# Mutating an antibody Fv against a putative single-stranded DNA binding protein

The target was a putative single-stranded DNA binding protein from Corallinophycidae: MNICLLTARVIESPKRIFHNNQYLTEFTISFPHLKKKLCCTTVICSGKMSQEAFDLYYLGDYIILEGRLLIKKSPNQKFKLVIKIINLHPAHIFINKW

The starting antibody Fv was: VH: DVQLQESGPGLVKPSQSLSLTCSVTGYSITSGYYWNWIRQFPGNKLEWMGYIDYDGDTAYNPSLKNRVSITRDTSKNQFFLKLNSVTAEDTARYYCTRAYGPIDYWGQGTLVTVSA VL: DIVMTQSQKFMSTSVGDRVSITCKASQNIYIFLAWYQQKPGQSPKLLIYSAFDRYTGVPDRFTGSGSGTDFTLTINNMKSEDLADYFCQQYKSDPLTFGAGTKLELK

The two are predicted to dock like this:
């Protein structure tokens, strides 16, 4: 099973990317960790979620996400963690330690 | 009600070591946060020197590597700056600070002059 | 090191004005930017963190905006107590770095 559930903050505005005859939405999130080290990762939304992510989520928003972890090779030959979104929800709670 | 207060000699001779103490009240330095030293030069330029965090881990500005060390005494709720081999270029106002990302508390600062 | 540039060293203003202070990062810092106010003879004080979040007790006439590399601190309805030096600071990565500051002065 490859599923993660995170409370996160949107730290880069969602962007539309056209790929394989469909629009994807990509944005960057941060999430808390014990030492307040920067933990940033890329989130990708496809299908119905793609339009919803672009239209309803903004820079600085707190969110709850459910997604699958992916490892992608970037153009500079480095590996990076990416989360493919299954579900997004607005977070109604204040997170005090970011 | 968190307060940070710097203390130490205001005058240091070249080639000697600068030693400062930050006394913290209203919060335990082992309970959270990053505890920093930051200096402000004549002309207002600010420079981060390093931190000791609540676990006792340290990080230093590479520009000061090998001259700076930050330590603590958790029983007194204090942390310390030591800067070796000082020159006139180290003349500045020295602040101790608390941060969790942004810096939310600054001490009053103490002026340290390096002069023969 | 991430270089923080405040291109305006001095700004002349009047009470009641809207003032905008800019800060540019040499690389993407997302929203990990803070603004500090420093009055003469005082320590800096936190105004804004996460680019646009006001710190507790900061009047709502102070607003932060921007992300990535370009950031702005705006003071609406300038008051005489707002005359100070203003510094931006990134906290995305070590070493933490500050802009050189912008001093607000009366015309």
């Amino acid at each position: 099973m490859n599923i993660c559930l995170l409370t996160a903050r949107v730290i880069e505005s969602p962007k539309r990317i056209f790929h394989n005859n469909q629009y994807l939405t990509e944005f960057t999130i941060s999430f808390p960790h014990l030492k307040k080290k920067l933990c940033c990762t890329t989130v990708i939304c496809s299908g119905k979620m793609s339009q919803e992510a672009f239209d309803l989520y903004y820079l600085g928003d707190y969110i709850i996400l459910e997604g699958r972890l992916l490892i992608k090779k970037s153009p500079n030959q480095k590996f990076k963690l990416v989360i493919k979104i299954i579900n997004l929800h607005p977070a109604h709670i204040f997170i005090n330690k970011w | 009600d968190v307060q940070l207060q710097e203390s130490g000699p205001g005058l240091v001779k070249p080639s000697q070591s600068l030693s400062l103490t930050c006394s913290v009240t209203g919060y335990s330095i082992t309970s959270g946060y990053y505890w920093n030293w930051i200096r402000q030069f004549p002309g207002n330029k600010l420079e981060w020197m390093g931190y000791i965090d609540y676990d006792g881990d340290t990080a230093y500005n590479p520009s000061l590597k090998n001259r700076v060390s930050i330590t603590r005494d958790t029983s007194k709720n204090q942390f310390f700056l030591k800067l070796n081999s000082v020159t006139a270029e180290d003349t500045a106002r020295y602040y101790c600070t608390r941060a969790y990302g942004p810096i939310d508390y600054w001490g009053q600062g103490t002026l340290v002059t390096v002069s023969a | 090191d991430i270089v923080m540039t405040q291109s305006q060293k001095f700004m002349s203003t009047s009470v009641g004005d809207r003032v905008s202070i800019t800060c540019k990062a040499s690389q993407n810092i997302y929203i990990f930017l803070a603004w500090y106010q420093q009055k003469p003879g005082q320590s800096p004080k936190l105004l804004i963190y996460s680019a646009f979040d006001r710190y507790t007790g900061v009047p709502d006439r102070f607003t932060g905006s921007g992300s990535g590399t370009d950031f702005t601190l705006t003071i609406n309805n300038m008051k005489s107590e707002d005359l100070a030096d203003y510094f931006c600071q990134q906290y995305k990565s070590d070493p933490l770095t500050f802009g050189a500051g912008t001093k607000l002065e009366l015309k």

Antibody residues carry the prefix H: (heavy chain) or L: (light chain), and target residues have none. Numbering is sequential along each chain, not by an antibody scheme. All structures and binding effects here were computed, and only experiments could confirm them.

The site had two parts. In a target loop, Lys35 formed salt bridges with H:Asp53, H:Asp55 and H:Asp57 of CDR-H2. On the target's strands, CDR-L1 covered a largely hydrophobic patch around Ile11, Leu38 and Cys40, while CDR-L2 met Arg9, Leu59 and Gly60.

Each trial was built on and compared with the parent sequence, the best design up to that point.

## Trial 1: H:Asp53Asn and H:Tyr100Trp

H:Asp53 formed a salt bridge with Lys35, while H:Tyr100, in CDR-H3, had no stable contact. Mutating both was predicted to weaken binding.

H:Trp100 packed against Trp98, but H:Asn53 lost Lys35. The antibody shifted, breaking the hydrogen bonds from H:Tyr34 to the Lys35 backbone and from L:Ser50 to Arg9. Removing a negative charge beside the lysine probably cost more than the new packing returned.

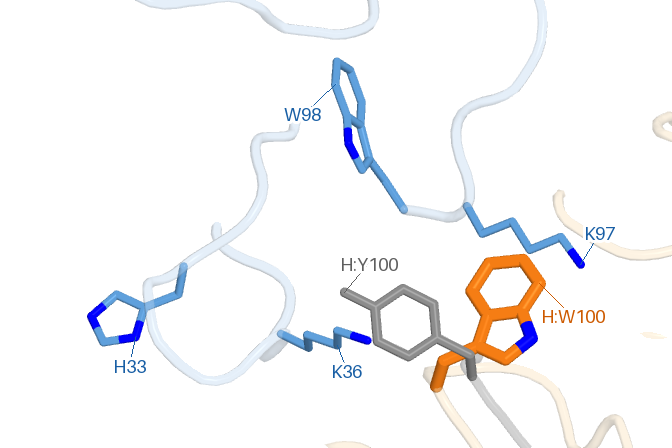
H:Tyr100Trp near Lys36, Lys97 and Trp98, with the old side chain gray, the new one orange and target residues blue. In every panel, a dashed line is a polar contact in that particular model; the text follows the consensus of the predictions, so the two can differ.

## Trial 2: L:Phe52Trp and L:Lys92Arg

L:Phe52 lay against Leu59 and Gly60, and L:Lys92, in CDR-L3, against Leu38. By the model, the variant was less likely to bind.

L:Trp52 kept the same partners, but L:Arg92 left Leu38. Packing also lapsed between H:Asp55 and Lys35 and between L:Ile31 and Leu59. Although both mutations were conservative, their extra bulk may have disturbed the fit.

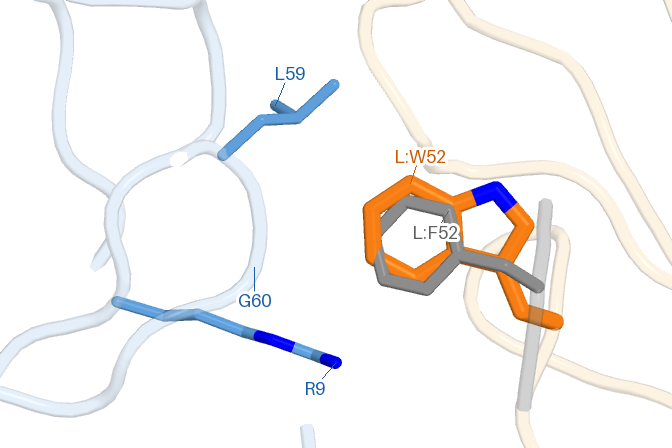
L:Phe52Trp with Arg9, Leu59 and Gly60.

## Trial 3: H:Tyr34Gln and L:Tyr30Asn

H:Tyr34, in CDR-H1, touched Lys35 and hydrogen-bonded to its backbone. L:Tyr30 covered Ile11, Glu12 and Thr28. Predicted binding fell sharply.

The antibody could not be placed reliably, so its new contacts were unknown. A small amide plausibly could not cover the strand surface as the L:Tyr30 ring had.

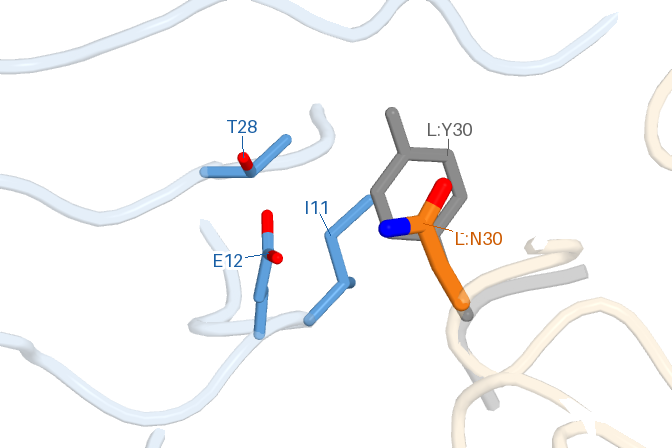
L:Tyr30Asn with Ile11, Glu12 and Thr28.

## Trial 4: H:Gly101Asn and L:Pro95Thr

Neither H:Gly101 in CDR-H3 nor L:Pro95 in CDR-L3 touched the target consistently. The pair was predicted to strengthen binding, and both mutations entered the parent sequence.

H:Asn101 brushed Lys36, Leu38 and Trp98, L:Thr95 made no lasting contact, and L:Phe32 gained packing against Ser30. Asparagine may have filled space that glycine left empty, or either mutation may have reshaped its loop.

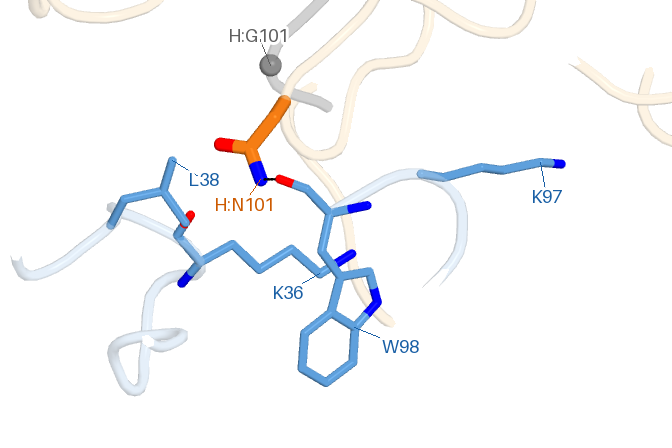
H:Gly101Asn with Lys36, Leu38, Lys97 and Trp98.

## Trial 5: H:Asp104Tyr and L:Ser50Lys

H:Asp104, in CDR-H3, had no regular target partner, whereas L:Ser50 hydrogen-bonded to Arg9. The model rated this variant far less likely to bind.

No dependable structure of the complex emerged. A long, positive lysine beside Arg9 could have caused crowding and repulsion, though the new tyrosine may also have contributed.

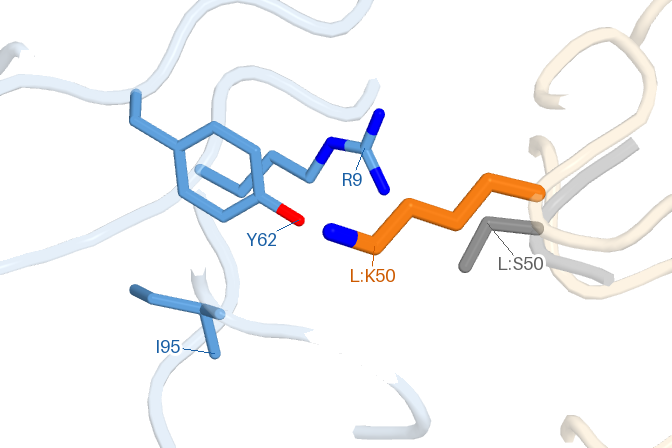
L:Ser50Lys, overlaid on the pose of the parent sequence, with Arg9, Tyr62 and Ile95.

## Trial 6: H:Tyr34Phe and L:Tyr49Lys

H:Tyr34 hydrogen-bonded to the Lys35 backbone and now leaned on Lys37, while the framework residue L:Tyr49 touched Lys97. Predicted binding was essentially unchanged, and the parent sequence stayed.

H:Phe34 still met Lys37 but had no hydroxyl for the hydrogen bond, and L:Lys49 lost Lys97. Both lost interactions therefore appeared dispensable.

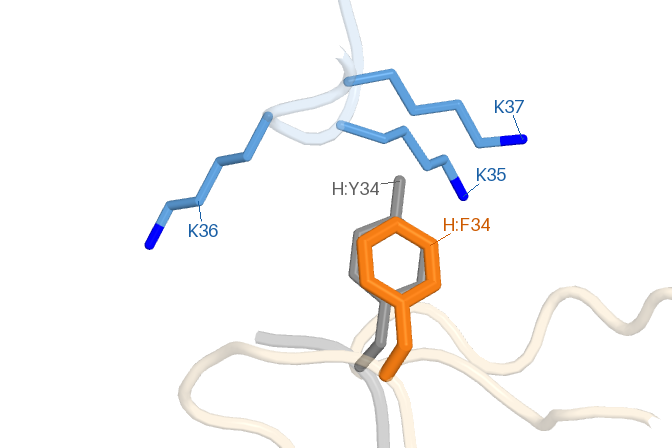
H:Tyr34Phe with Lys35, Lys36 and Lys37.

## Trial 7: L:Phe32Trp and L:Asp53Gln

L:Phe32 nestled among Ile11, Ser30, Leu38 and Cys40, and L:Asp53 formed a salt bridge with Arg9. These mutations were predicted to weaken binding greatly.

L:Trp32 lost Cys40, and L:Gln53 held Arg9 through a hydrogen bond instead of a charge pair. The missing charge, an oversized ring or both could have been responsible.

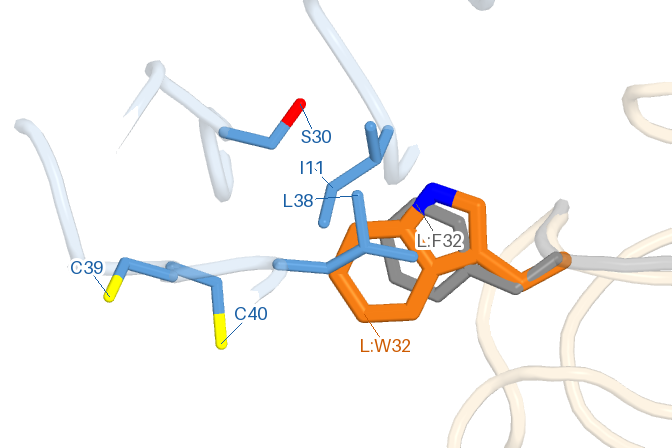
L:Phe32Trp with Ile11, Ser30, Leu38 and Cys40.

## Trial 8: H:Gly32Arg and H:Asp104Gly

H:Gly32, in CDR-H1, and H:Asp104 both lacked stable target contacts. The variant was about as likely to bind, by the model, and was not kept.

H:Arg32 packed against Lys36 but brought like charges together, effects that may have cancelled. H:Gly104 remained uninvolved, and the aspartate there seemed unnecessary.

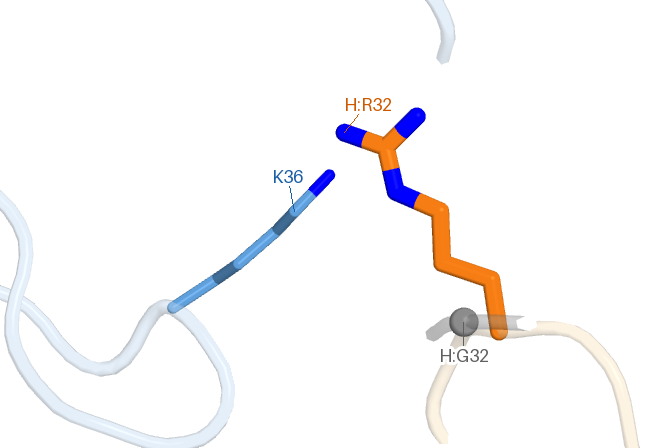
H:Gly32Arg beside Lys36.

## Trial 9: H:Tyr51Pro and H:Tyr54Arg

In CDR-H2, H:Tyr51 grazed Lys37 and H:Tyr54 hydrogen-bonded to the Leu34 backbone. Modelled binding weakened.

Neither new residue engaged the target, and H:Tyr34 lost its packing with Lys37, as did L:Phe32 with Ser30. Proline may have distorted the backbone, and arginine probably suited this lysine-rich surface poorly.

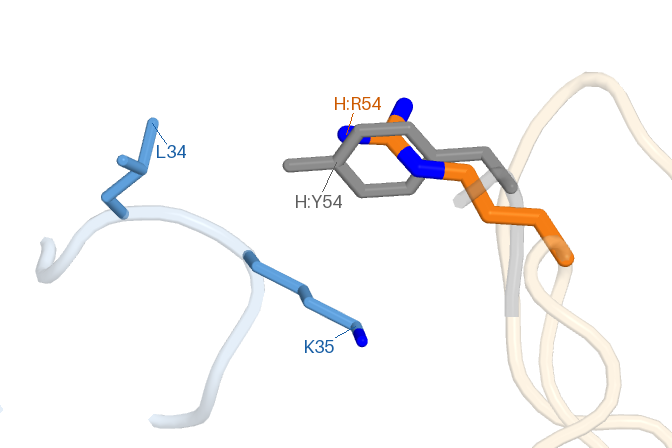
H:Tyr54Arg with Leu34 and Lys35.

## Trial 10: H:Tyr34Gln and H:Tyr100Phe

H:Tyr34 contacted Lys37 and the Lys35 backbone, and H:Tyr100 by now rested on Lys36. The prediction hardly moved, so the parent sequence was retained.

H:Gln34 lost its target contacts, H:Phe100 only skimmed Lys97, and L:Phe32 left Ser30. Tolerance of H:Tyr34Gln here pointed to L:Tyr30Asn as the likelier problem in trial 3, although the backgrounds differed.

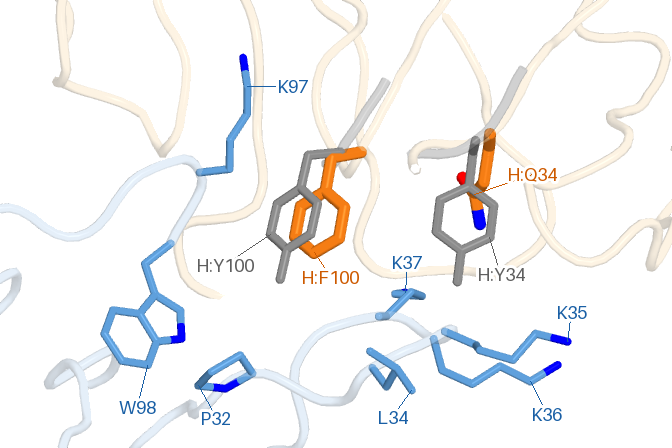
H:Tyr100Phe and H:Tyr34Gln with Lys35, Lys36, Lys37 and Lys97.

## Trial 11: H:Arg98Tyr and H:Tyr100Asp

Within CDR-H3, H:Arg98 had no persistent target contact and H:Tyr100 touched Lys36. The pair was predicted to be neutral for binding and was set aside.

H:Tyr98 stayed off the target. H:Asp100 kept the packing and added a salt bridge with Lys36, while H:Tyr33 gained contact with Lys35 and Lys36. These contacts did not explain the lack of improvement.

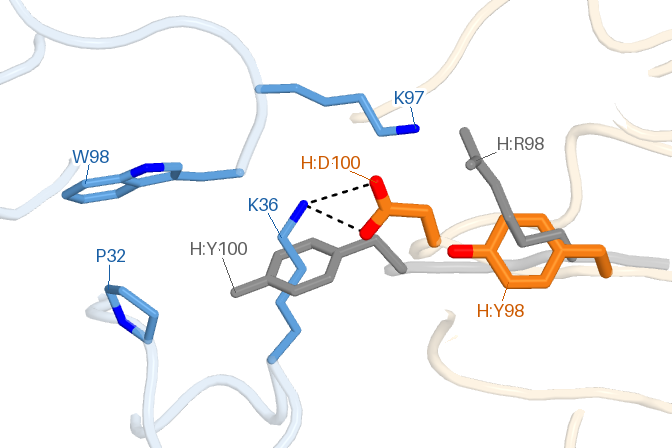
H:Tyr100Asp and H:Arg98Tyr with Lys36, Lys97 and Trp98.

## Trial 12: H:Ala59Asp and H:Tyr100Trp

H:Ala59, in CDR-H2, had no settled target partner, while H:Tyr100 lay on Lys36. Computed binding stayed about level, and neither mutation was adopted.

H:Asp59 found no partner, and H:Trp100 made only glancing contact with Lys36, Lys97 and Trp98. An added acid apparently offered little without a positive group to pair with.

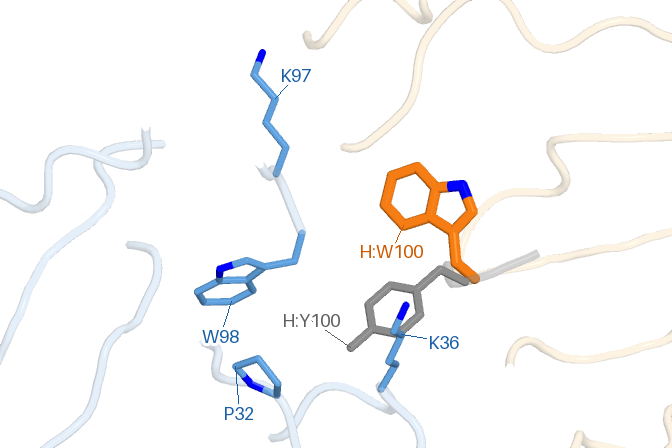
H:Tyr100Trp with Pro32, Lys36, Lys97 and Trp98.

## Trial 13: H:Tyr100Glu and L:Phe32Leu

H:Tyr100 met Lys36, and L:Phe32 contacted Ile11, Ser30, Leu38 and Cys40. The model indicated no clear change in binding, leaving the parent sequence in place.

H:Glu100 still packed against Lys36, but L:Leu32 only just reached Leu38 and Cys40. New hydrogen bonds from H:Asn101 to the backbones of Lys36 and Leu38 may have offset the loss of the ring.

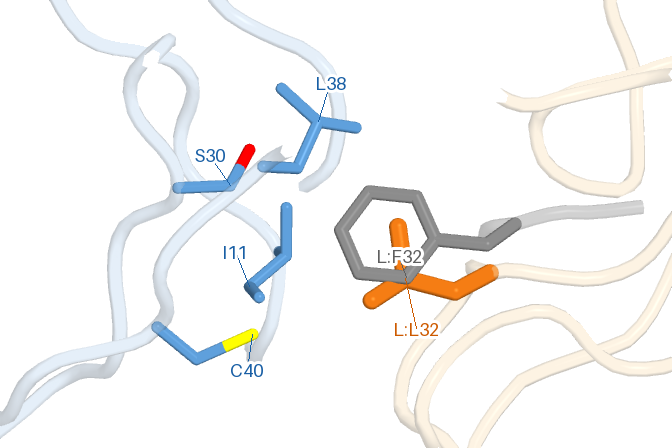
L:Phe32Leu with Ile11, Ser30, Leu38 and Cys40.

## Trial 14: H:Asp55Glu and H:Tyr100Trp

H:Asp55 formed a salt bridge with Lys35, and H:Tyr100 sat against Lys36. By the model, this variant was more likely to bind, and it became the parent sequence.

H:Glu55 kept the salt bridge and also packed along Lys35, H:Trp100 rested on Lys36, and L:Tyr30 gained Cys40. Because tryptophan had brought no net gain in trials 1 and 12, glutamate's longer reach was a plausible contributor, but it was never tested alone.

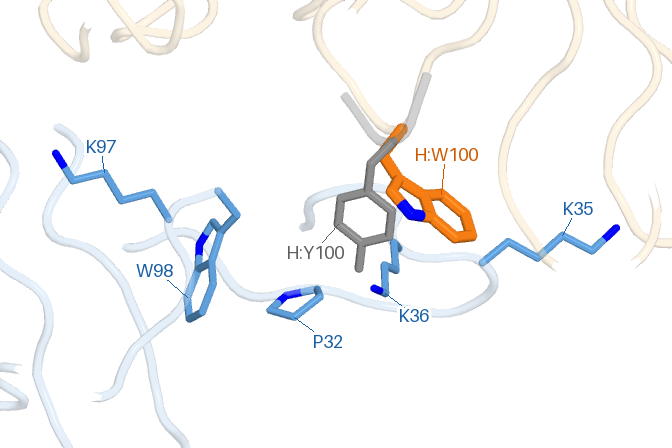
H:Tyr100Trp with Lys35, Lys36, Lys97 and Trp98.

## Trial 15: H:Asp53Asn and H:Ala59His

H:Asp53 held Lys35 through packing and a salt bridge, while H:Ala59 had no stable contact. The predicted loss of binding was large.

Neither new residue engaged the target. H:Tyr54 and H:Glu55 lost their packing with Lys35, and H:Trp100 came off Lys36. Together with trial 1, this suggested that the charge of H:Asp53 helped anchor the target loop.

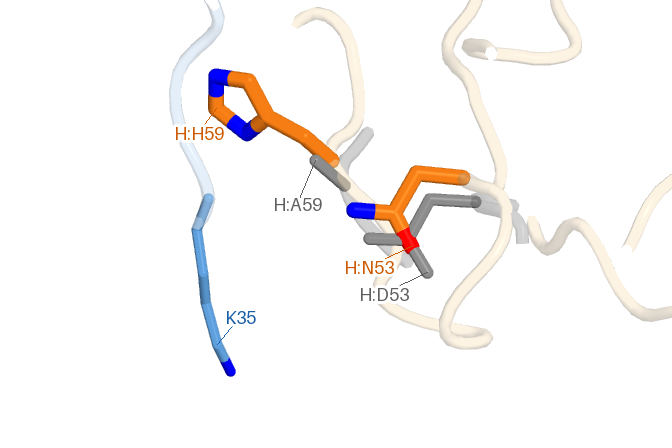
H:Asp53Asn and H:Ala59His with Lys35.

## The resulting design

The best design came from trial 14: VH: DVQLQESGPGLVKPSQSLSLTCSVTGYSITSGYYWNWIRQFPGNKLEWMGYIDYEGDTAYNPSLKNRVSITRDTSKNQFFLKLNSVTAEDTARYYCTRAWNPIDYWGQGTLVTVSA VL: DIVMTQSQKFMSTSVGDRVSITCKASQNIYIFLAWYQQKPGQSPKLLIYSAFDRYTGVPDRFTGSGSGTDFTLTINNMKSEDLADYFCQQYKSDTLTFGAGTKLELK

It carried H:Asp55Glu, H:Tyr100Trp, H:Gly101Asn and L:Pro95Thr. By the model it was far more likely to bind than the starting Fv, although confidence in its interface was only moderate.

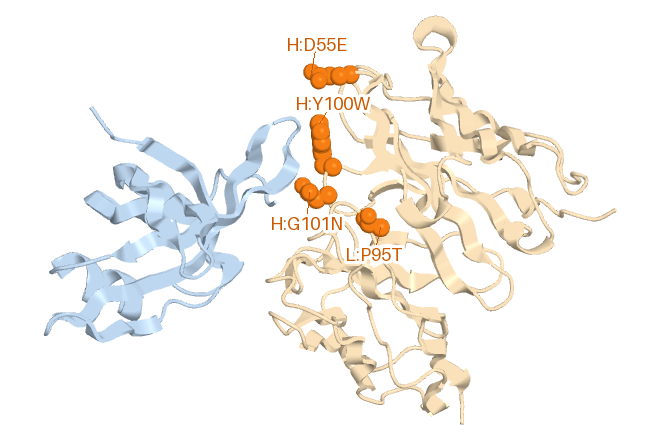
The final complex, with the target pale blue, the antibody pale orange and the mutated side chains as orange spheres.

## What this target wants from a binder

The predictions favored acidic side chains around Lys35: H:Asp53, H:Glu55 and H:Asp57, the last of which was never varied. Nearby, the best design placed H:Tyr54 against Lys35 and H:Trp100 against Lys36, while H:Asn101 hydrogen-bonded to the Lys36 backbone and touched Leu38. Positions H:34 and H:100 tolerated varied chemistry.

On the strands, the predictions favored aromatic and hydrophobic cover from L:Tyr30, L:Ile31, L:Phe32 and L:Phe52, although leucine was tolerated at L:32 in one pairing. Arg9 was best matched by the small, polar L:Ser50 and the acidic L:Asp53, which also paired with Lys97 in the final complex.

The changes to avoid, by the model, were neutralizing H:Asp53 or L:Asp53, placing positive charge at L:50 or H:54, shrinking L:Tyr30, enlarging L:Phe32 or L:Phe52, and putting proline at H:51. Mutations were always made in pairs, so each of these single-position lessons remains an inference.